Q: What is the target, and where does the binder sit?

A: It is a HicB family antitoxin from a type II toxin-antitoxin system of Oscillatoria sp. FACHB-1407, possibly just one domain. The site combines a partly hydrophobic helix face with neighboring strands and loops.

Q: The target sequence is MSKHHQKSKSKRQIKPSYVIKRVRRANSETGSYVSSKLVDQQLIQQVKHLPDNQKRKVLRELLEDAIESELIHTRQVIVYPDEDNYWVAECPSLPPCISQGETKKEAIENIKEAIQLYLEVLRDEGRSIPEDRFETVIVDV

The starting design, a 91-residue minibinder, is GLEIEISLPPSEAEERLRPALERIKRRYPELRIRYENNGDPTVYIETNEPGVRVEARLTGDGVIVRDVSKKLSKDLNTALSLVIIMLAQPQ

Predicted complex (target, then binder):
């Protein structure tokens, strides 16, 4: 007798929710939002200085890789201080991608690693990578 | 540190947590995974340094993931991120 799969239409639609909880002190923090572009200028200069034959080969391989990974160029991250003198970084287009650091710079470096892990998990599971559809808007109040 | 309360059914929490722990063991062999079933089932991910750990406590309604450390460890911080991702990513 074969086992029945309940390939559910997912009436409950497994979408975990989460709440970030931190110990907050009285000092107000409005958190700063940082849009980070992950382009290594040093690497670009190295490629520009290659001989033409090698430059063409690198560009071809990069183009092929970019076709396979075109969904990921930059991701907006939100960076804000924690009440315990740590920094928190979140990637809102990849919830719940979150990391922390003892400094703002460290939190940014750590969220880059967390984003890469998230993308690895999605690829390993054969899942599509969400687009970054977030926009930053400044309003007068 | 960070504390994240993730709501999901208990069977789903176990299904998601297991592969997260397997990735952590493979990627960070120096981190120790310890299990405790003293009330709510709890997983600790620990460094060699006392008091530097992450815990994932399975409640009836989900999982509470906490970094209870006063000092951040880079590998532990990445493991924390991975646990949160695996438990709470939309599907």
């Amino acid at each position: 007798m074969s086992k029945h799969h309940q390939k559910s239409k997912s009436k409950r639609q497994i979408k975990p929710s989460y709440v970030i909880k931190r110990v907050r002190r009285a000092n107000s923090e409005t958190g700063s939002y940082v849009s980070s572009k992950l382009v290594d200028q040093q690497l670009i200069q190295q490629v520009k200085h290659l001989p033409d034959n090698q430059k063409r080969k690198v560009l071809r391989e990069l183009l092929e890789d970019a076709i396979e990974s075109e969904l990921i160029h930059t991701r907006q991250v939100i960076v804000y201080p924690d009440e315990d003198n740590y920094w928190v970084a979140e990637c809102p287009s990849l919830p719940p991608c979150i990391s922390q650091g003892e400094t703002k710079k460290e939190a940014i470096e750590n969220i880059k690693e967390a984003i890469q892990l998230y993308l690895e998990v999605l690829r390993d599971e054969g899942r599509s990578i969400p687009e970054d559809r977030f926009e930053t808007v400044i309003v007068d109040v | 540190g960070l504390e994240i309360e993730i709501s999901l059914p208990p069977s789903e929490a176990e299904e998601r947590l297991r592969p997260a722990l397997e990735r952590i063991k493979r990627r960070y062999p120096e981190l120790r995974i310890r299990y405790e079933n003293n009330g709510d089932p709890t997983v600790y991910i620990e460094t060699n340094e006392p008091g530097v750990r992450v815990e994932a406590r399975l409640t009836g309604d989900g999982v509470i993931v906490r970094d209870v450390s006063k000092k951040l460890s880079k590998d532990l911080n990445t493991a924390l991120s991975l646990v949160i991702i695996m438990l709470a990513q939309p599907q």

How do they fit together?

A: The binder's second helix lies against target P96 to Q100 and the helix containing L117, Y118 and V121. Its first helix offers arginines to target E120 and D124, while its first strand pairs with target S17 to K21. All structures and outcomes here are computed, with a predicted interface score standing in for an experiment.

Q: What does I4V do in the binder's first strand?

A: Predicted affinity is essentially unchanged. Isoleucine packs against target Y18, I20 and I98, whereas the smaller valine keeps only Y18, so the extra reach seems dispensable. The starting design stays.

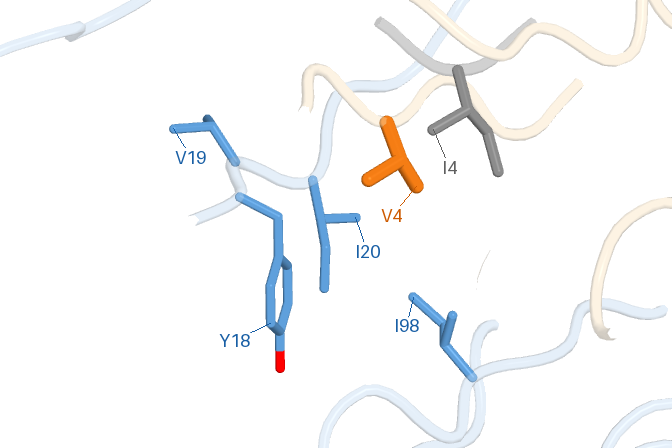
I4V near target Y18, I20 and I98, with the old side chain gray, the new one orange and target residues blue. These views use one predicted model apiece and draw its polar contacts as dashes; only those that persist from model to model count as bonds in the text.

Q: And Q89L, just past the second helix?

A: It is level by the score and is not kept. Glutamine rests on target Y118 and hydrogen-bonds to R127. Leucine gives up that bond but packs against Y118, L122 and R127, apparently an even trade.

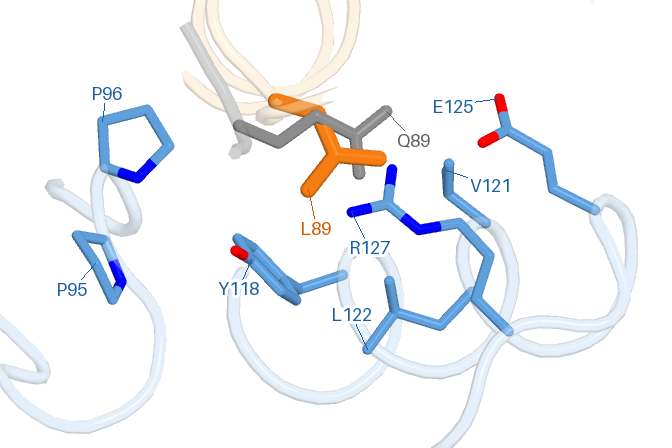
Q89L near target Y118, L122 and R127.

Q: What about L72P, in the loop before that helix?

A: The complex is predicted to be about as stable as before. Leucine covers target Y86 and Q100 to E102, while proline only grazes E29, E102 and E106. That packing seems to count for little, though leucine stays.

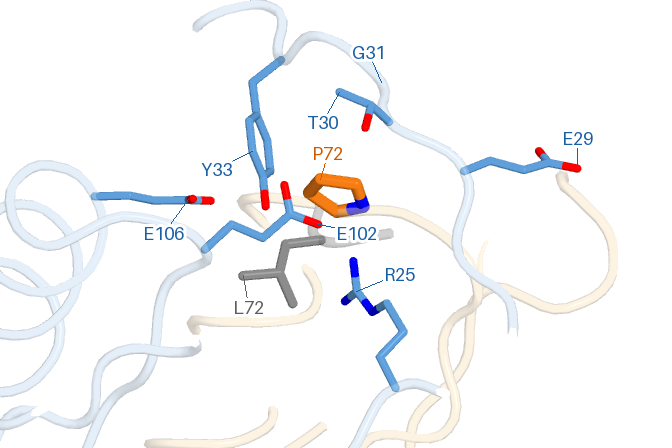
L72P near target E29, E102 and E106.

Q: How does N77D fare in the second helix?

A: It is expected to reduce affinity sharply. Asparagine hydrogen-bonds to target S99 and the Q100 backbone. Aspartate loses both bonds and, in a shifted pose, forms a salt bridge with target R25 while lying near the like-charged E113. Unlike the amide, it cannot donate hydrogen bonds, which may explain the poor fit.

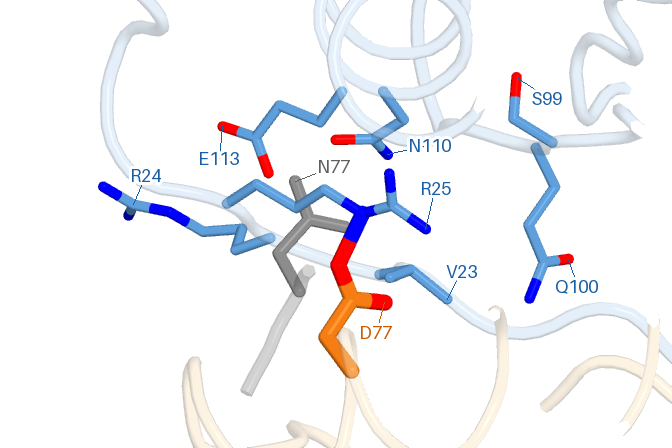
N77D near target R25, S99, Q100 and E113.

Q: What follows from D67T, in the fifth strand?

A: This variant is inferior by the score. Aspartate hydrogen-bonds to target Q100, which threonine hardly reaches. The nearby loop also changes contacts: binder L72 loses most of its packing, while K70 meets target Y86 and K71 pairs with target E102. Since L72P is tolerated, the missing hydrogen bond is the likelier cause.

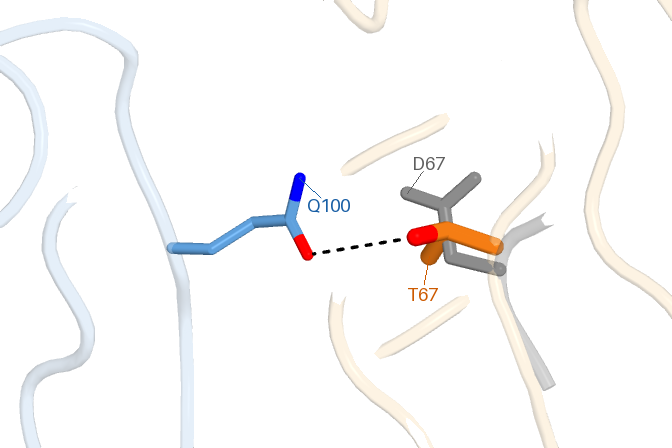
D67T near target Q100.

Q: And R23Y, in the first helix?

A: The substitution is predicted to destabilize the complex. Arginine lies against target V121 and forms a salt bridge with D124. Tyrosine contacts L117 instead, and binder R27 and T78 lose their packing there. The ring probably disturbs these neighbors as well as removing a useful charge.

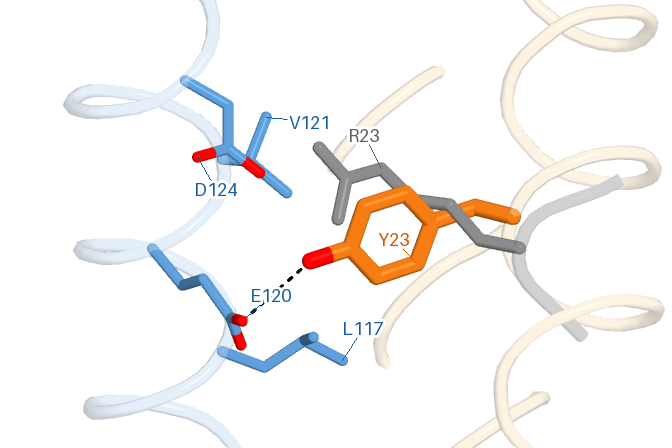
R23Y near target L117, V121 and D124.

Q: What does E12I do, earlier in that helix?

A: Affinity is expected to fall. Both side chains pack against target I14, so the local contacts offer no explanation. Binder K74 loses its hydrogen bond to target N110, but the connection is unclear.

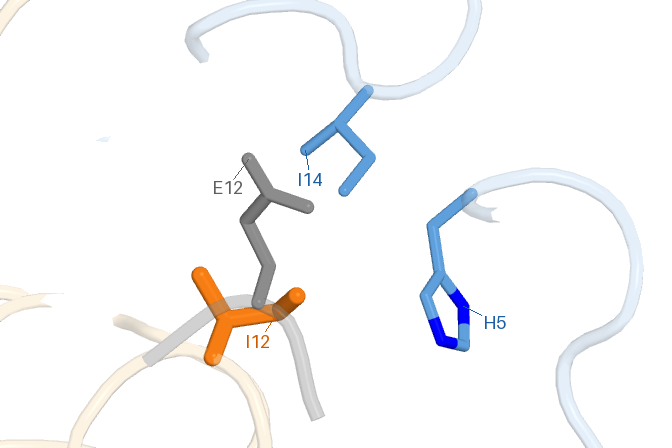
E12I near target H5 and I14.

Q: How does Q89M compare?

A: It is expected to enhance affinity and becomes the best design so far. Methionine gives up glutamine's bond to target R127 and packs against Y118, V121 and L122. Leucine brings no gain here, so hydrophobicity alone seems insufficient. The longer, flexible chain may fit better because it also reaches V121.

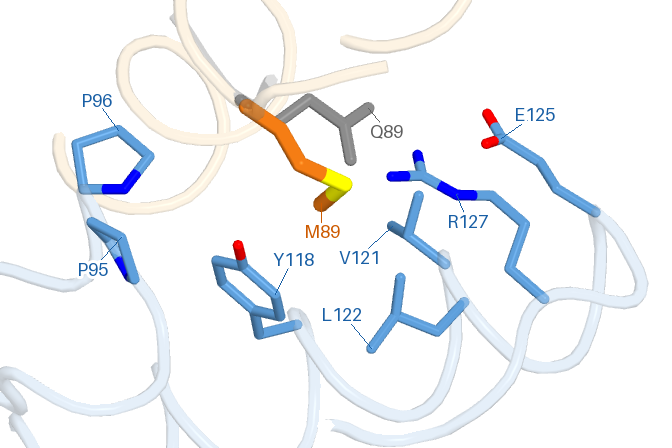
Q89M near target Y118, V121, L122 and R127.

Q: With M89 in place, what about K74D in the second helix?

A: By the score it is inferior. Lysine only brushes target N110 in this design, and aspartate makes no lasting contact. The pose moves, and binder N77 loses its bond to the target Q100 backbone. A negative charge may be unwelcome near target E113, which pairs with this lysine in the starting design.

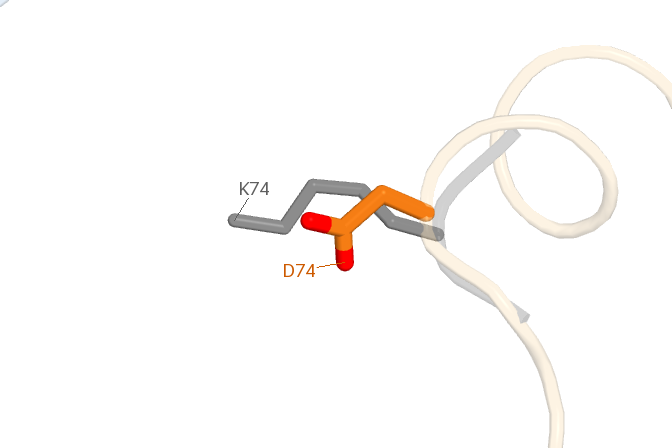
K74D, with the old binder overlaid on the new pose and no target residue close enough to draw.

Q: And L87I, toward the end of that helix?

A: It leaves predicted affinity about the same and is not adopted. Either side chain just skims target P16, so their different branching probably matters little.

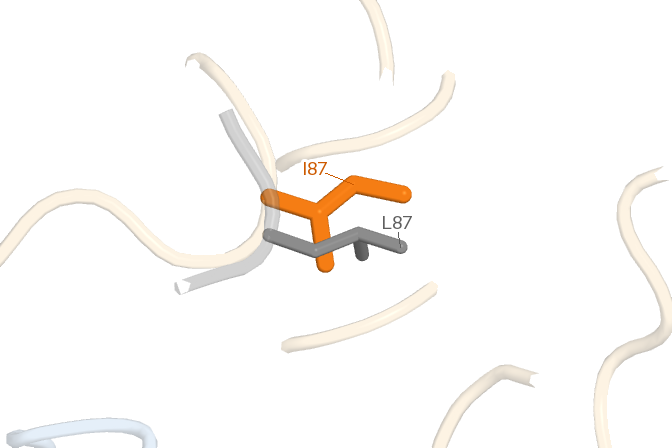
L87I, with no target residue close enough to draw.

Q: What happens with E5K in the first strand?

A: The variant ties by the score, so glutamate stays. The salt bridge with target K21 disappears, but the backbone hydrogen bond with V19 survives. Strand pairing relies on main-chain atoms, which may be why the charge reversal is tolerated.

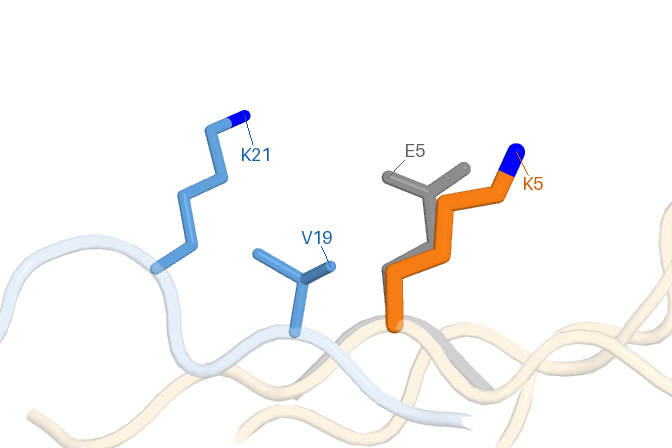
E5K near target V19 and K21.

Q: What about I85V in the second helix?

A: A less stable complex is predicted. Both residues pack against target Y118, so no contact partner is lost. Valine is one carbon smaller and may fill the space less snugly, though the contacts do not establish that.

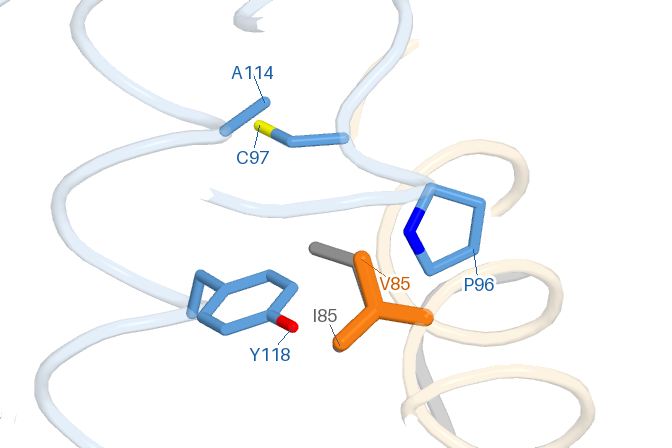
I85V near target P96, A114 and Y118.

Q: How does T78N fare in the same helix?

A: It is predicted to stabilize the complex, so the best design so far now carries T78N+Q89M. Threonine packs against target E113 and L117. Asparagine keeps the L117 contact and hydrogen-bonds to E113. Its amide plausibly suits this border between charged and hydrophobic surface.

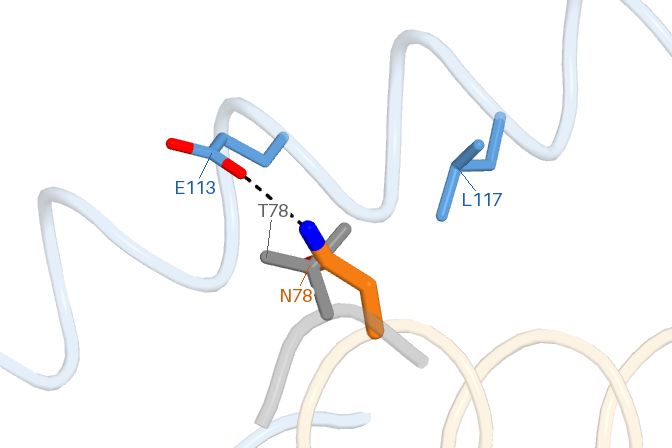
T78N near target E113 and L117.

Q: And S81D, one helical turn further on?

A: This variant is far inferior by the score. The small serine hydrogen-bonds to the backbone of target I98. Aspartate loses that bond and lies against L117 in an altered pose, while binder D67 loses its bond to target Q100. A larger, charged group is probably hard to accommodate here.

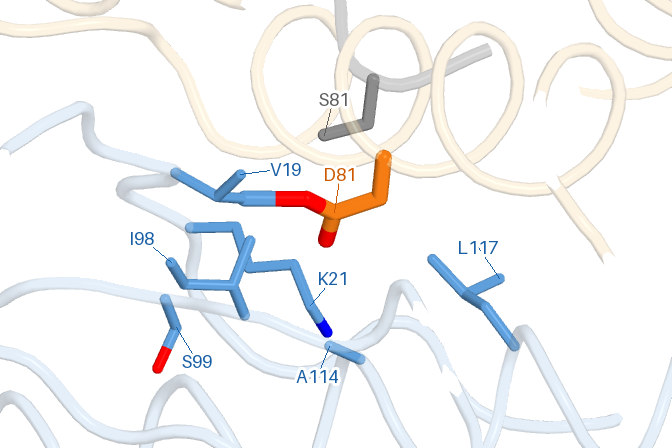
S81D near target I98, S99 and L117.

Q: What does L72P do on top of T78N+Q89M?

A: No real change in affinity is expected. Leucine packs against target Y86 and Q100 to E102, and its backbone bonds to E102. Proline retains only the E102 packing, and binder N77 loses its bond to the target Q100 backbone. The loop again appears tolerant, and leucine remains.

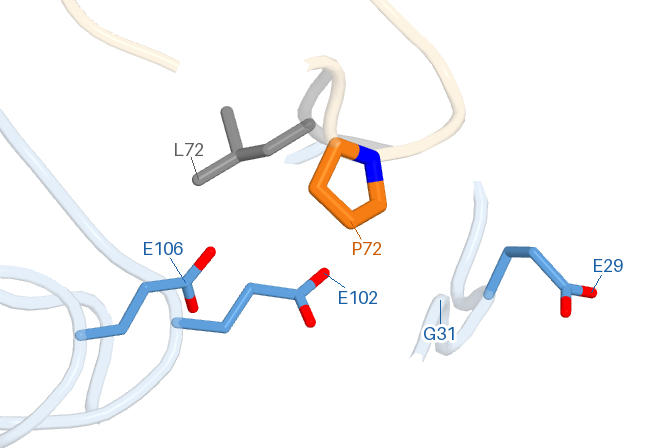
L72P near target E102 and E106, with the old binder overlaid on the new pose.

Q: And Q91D, at the binder's C-terminus?

A: It comes out even by the score and is not carried forward. Glutamine has only slight contact with target R127. Aspartate packs against Q13 and I14, hydrogen-bonds to the I14 backbone, and bonds to R127 through its own backbone. Such contacts may be worth little at a potentially mobile chain end.

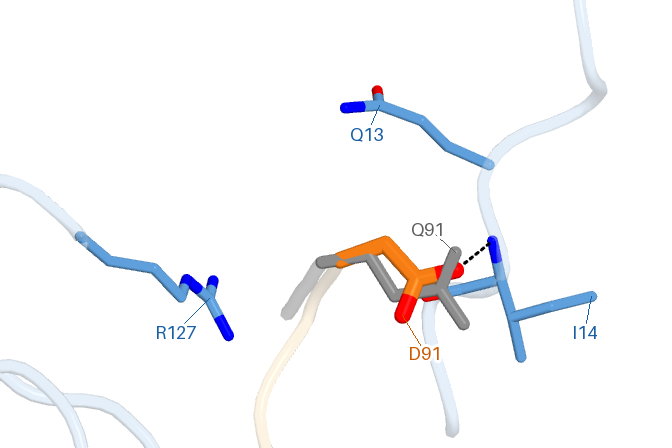
Q91D near target Q13, I14 and R127, with the old binder overlaid on the new pose.

Q: Which design is best overall?

A: T78N+Q89M is far superior to the start by the score, and its interface is confidently predicted. Its sequence is GLEIEISLPPSEAEERLRPALERIKRRYPELRIRYENNGDPTVYIETNEPGVRVEARLTGDGVIVRDVSKKLSKDLNNALSLVIIMLAMPQ

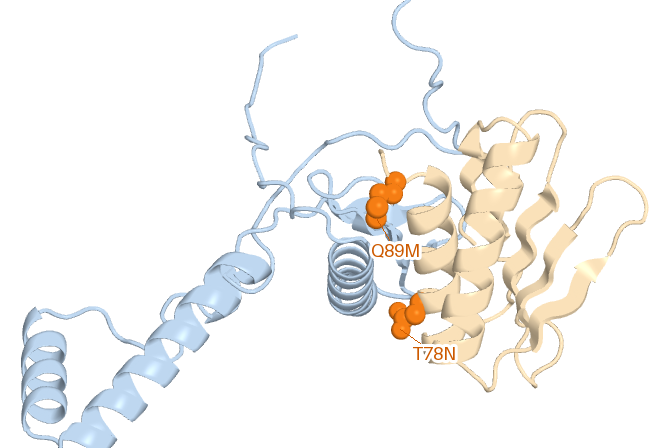
The final complex, with the target pale blue, the binder pale orange and the T78N+Q89M side chains as orange spheres.

Q: What does this target want from a binder?

A: The predictions favor a helix with neutral hydrogen-bonding side chains at the center of the site: binder N77 against target S99 and Q100, N78 against E113, and a small S81 against the I98 backbone. Further along, they favor hydrophobic packing, with binder I84 and A88 on target P96, I85 on Y118, and a flexible M89 spanning Y118, V121 and L122.

Around the rim, the preferred design places binder R23, R27 and K74 opposite target D124, E120 and E113, and binder D67 beside target Q100. Binder positions 4, 5, 72, 87 and 91 tolerate the substitutions tried. The predictions argue most strongly against aspartate at binder positions 77 and 81, and also against aspartate at 74, tyrosine at 23, threonine at 67, isoleucine at 12 and the smaller valine at 85.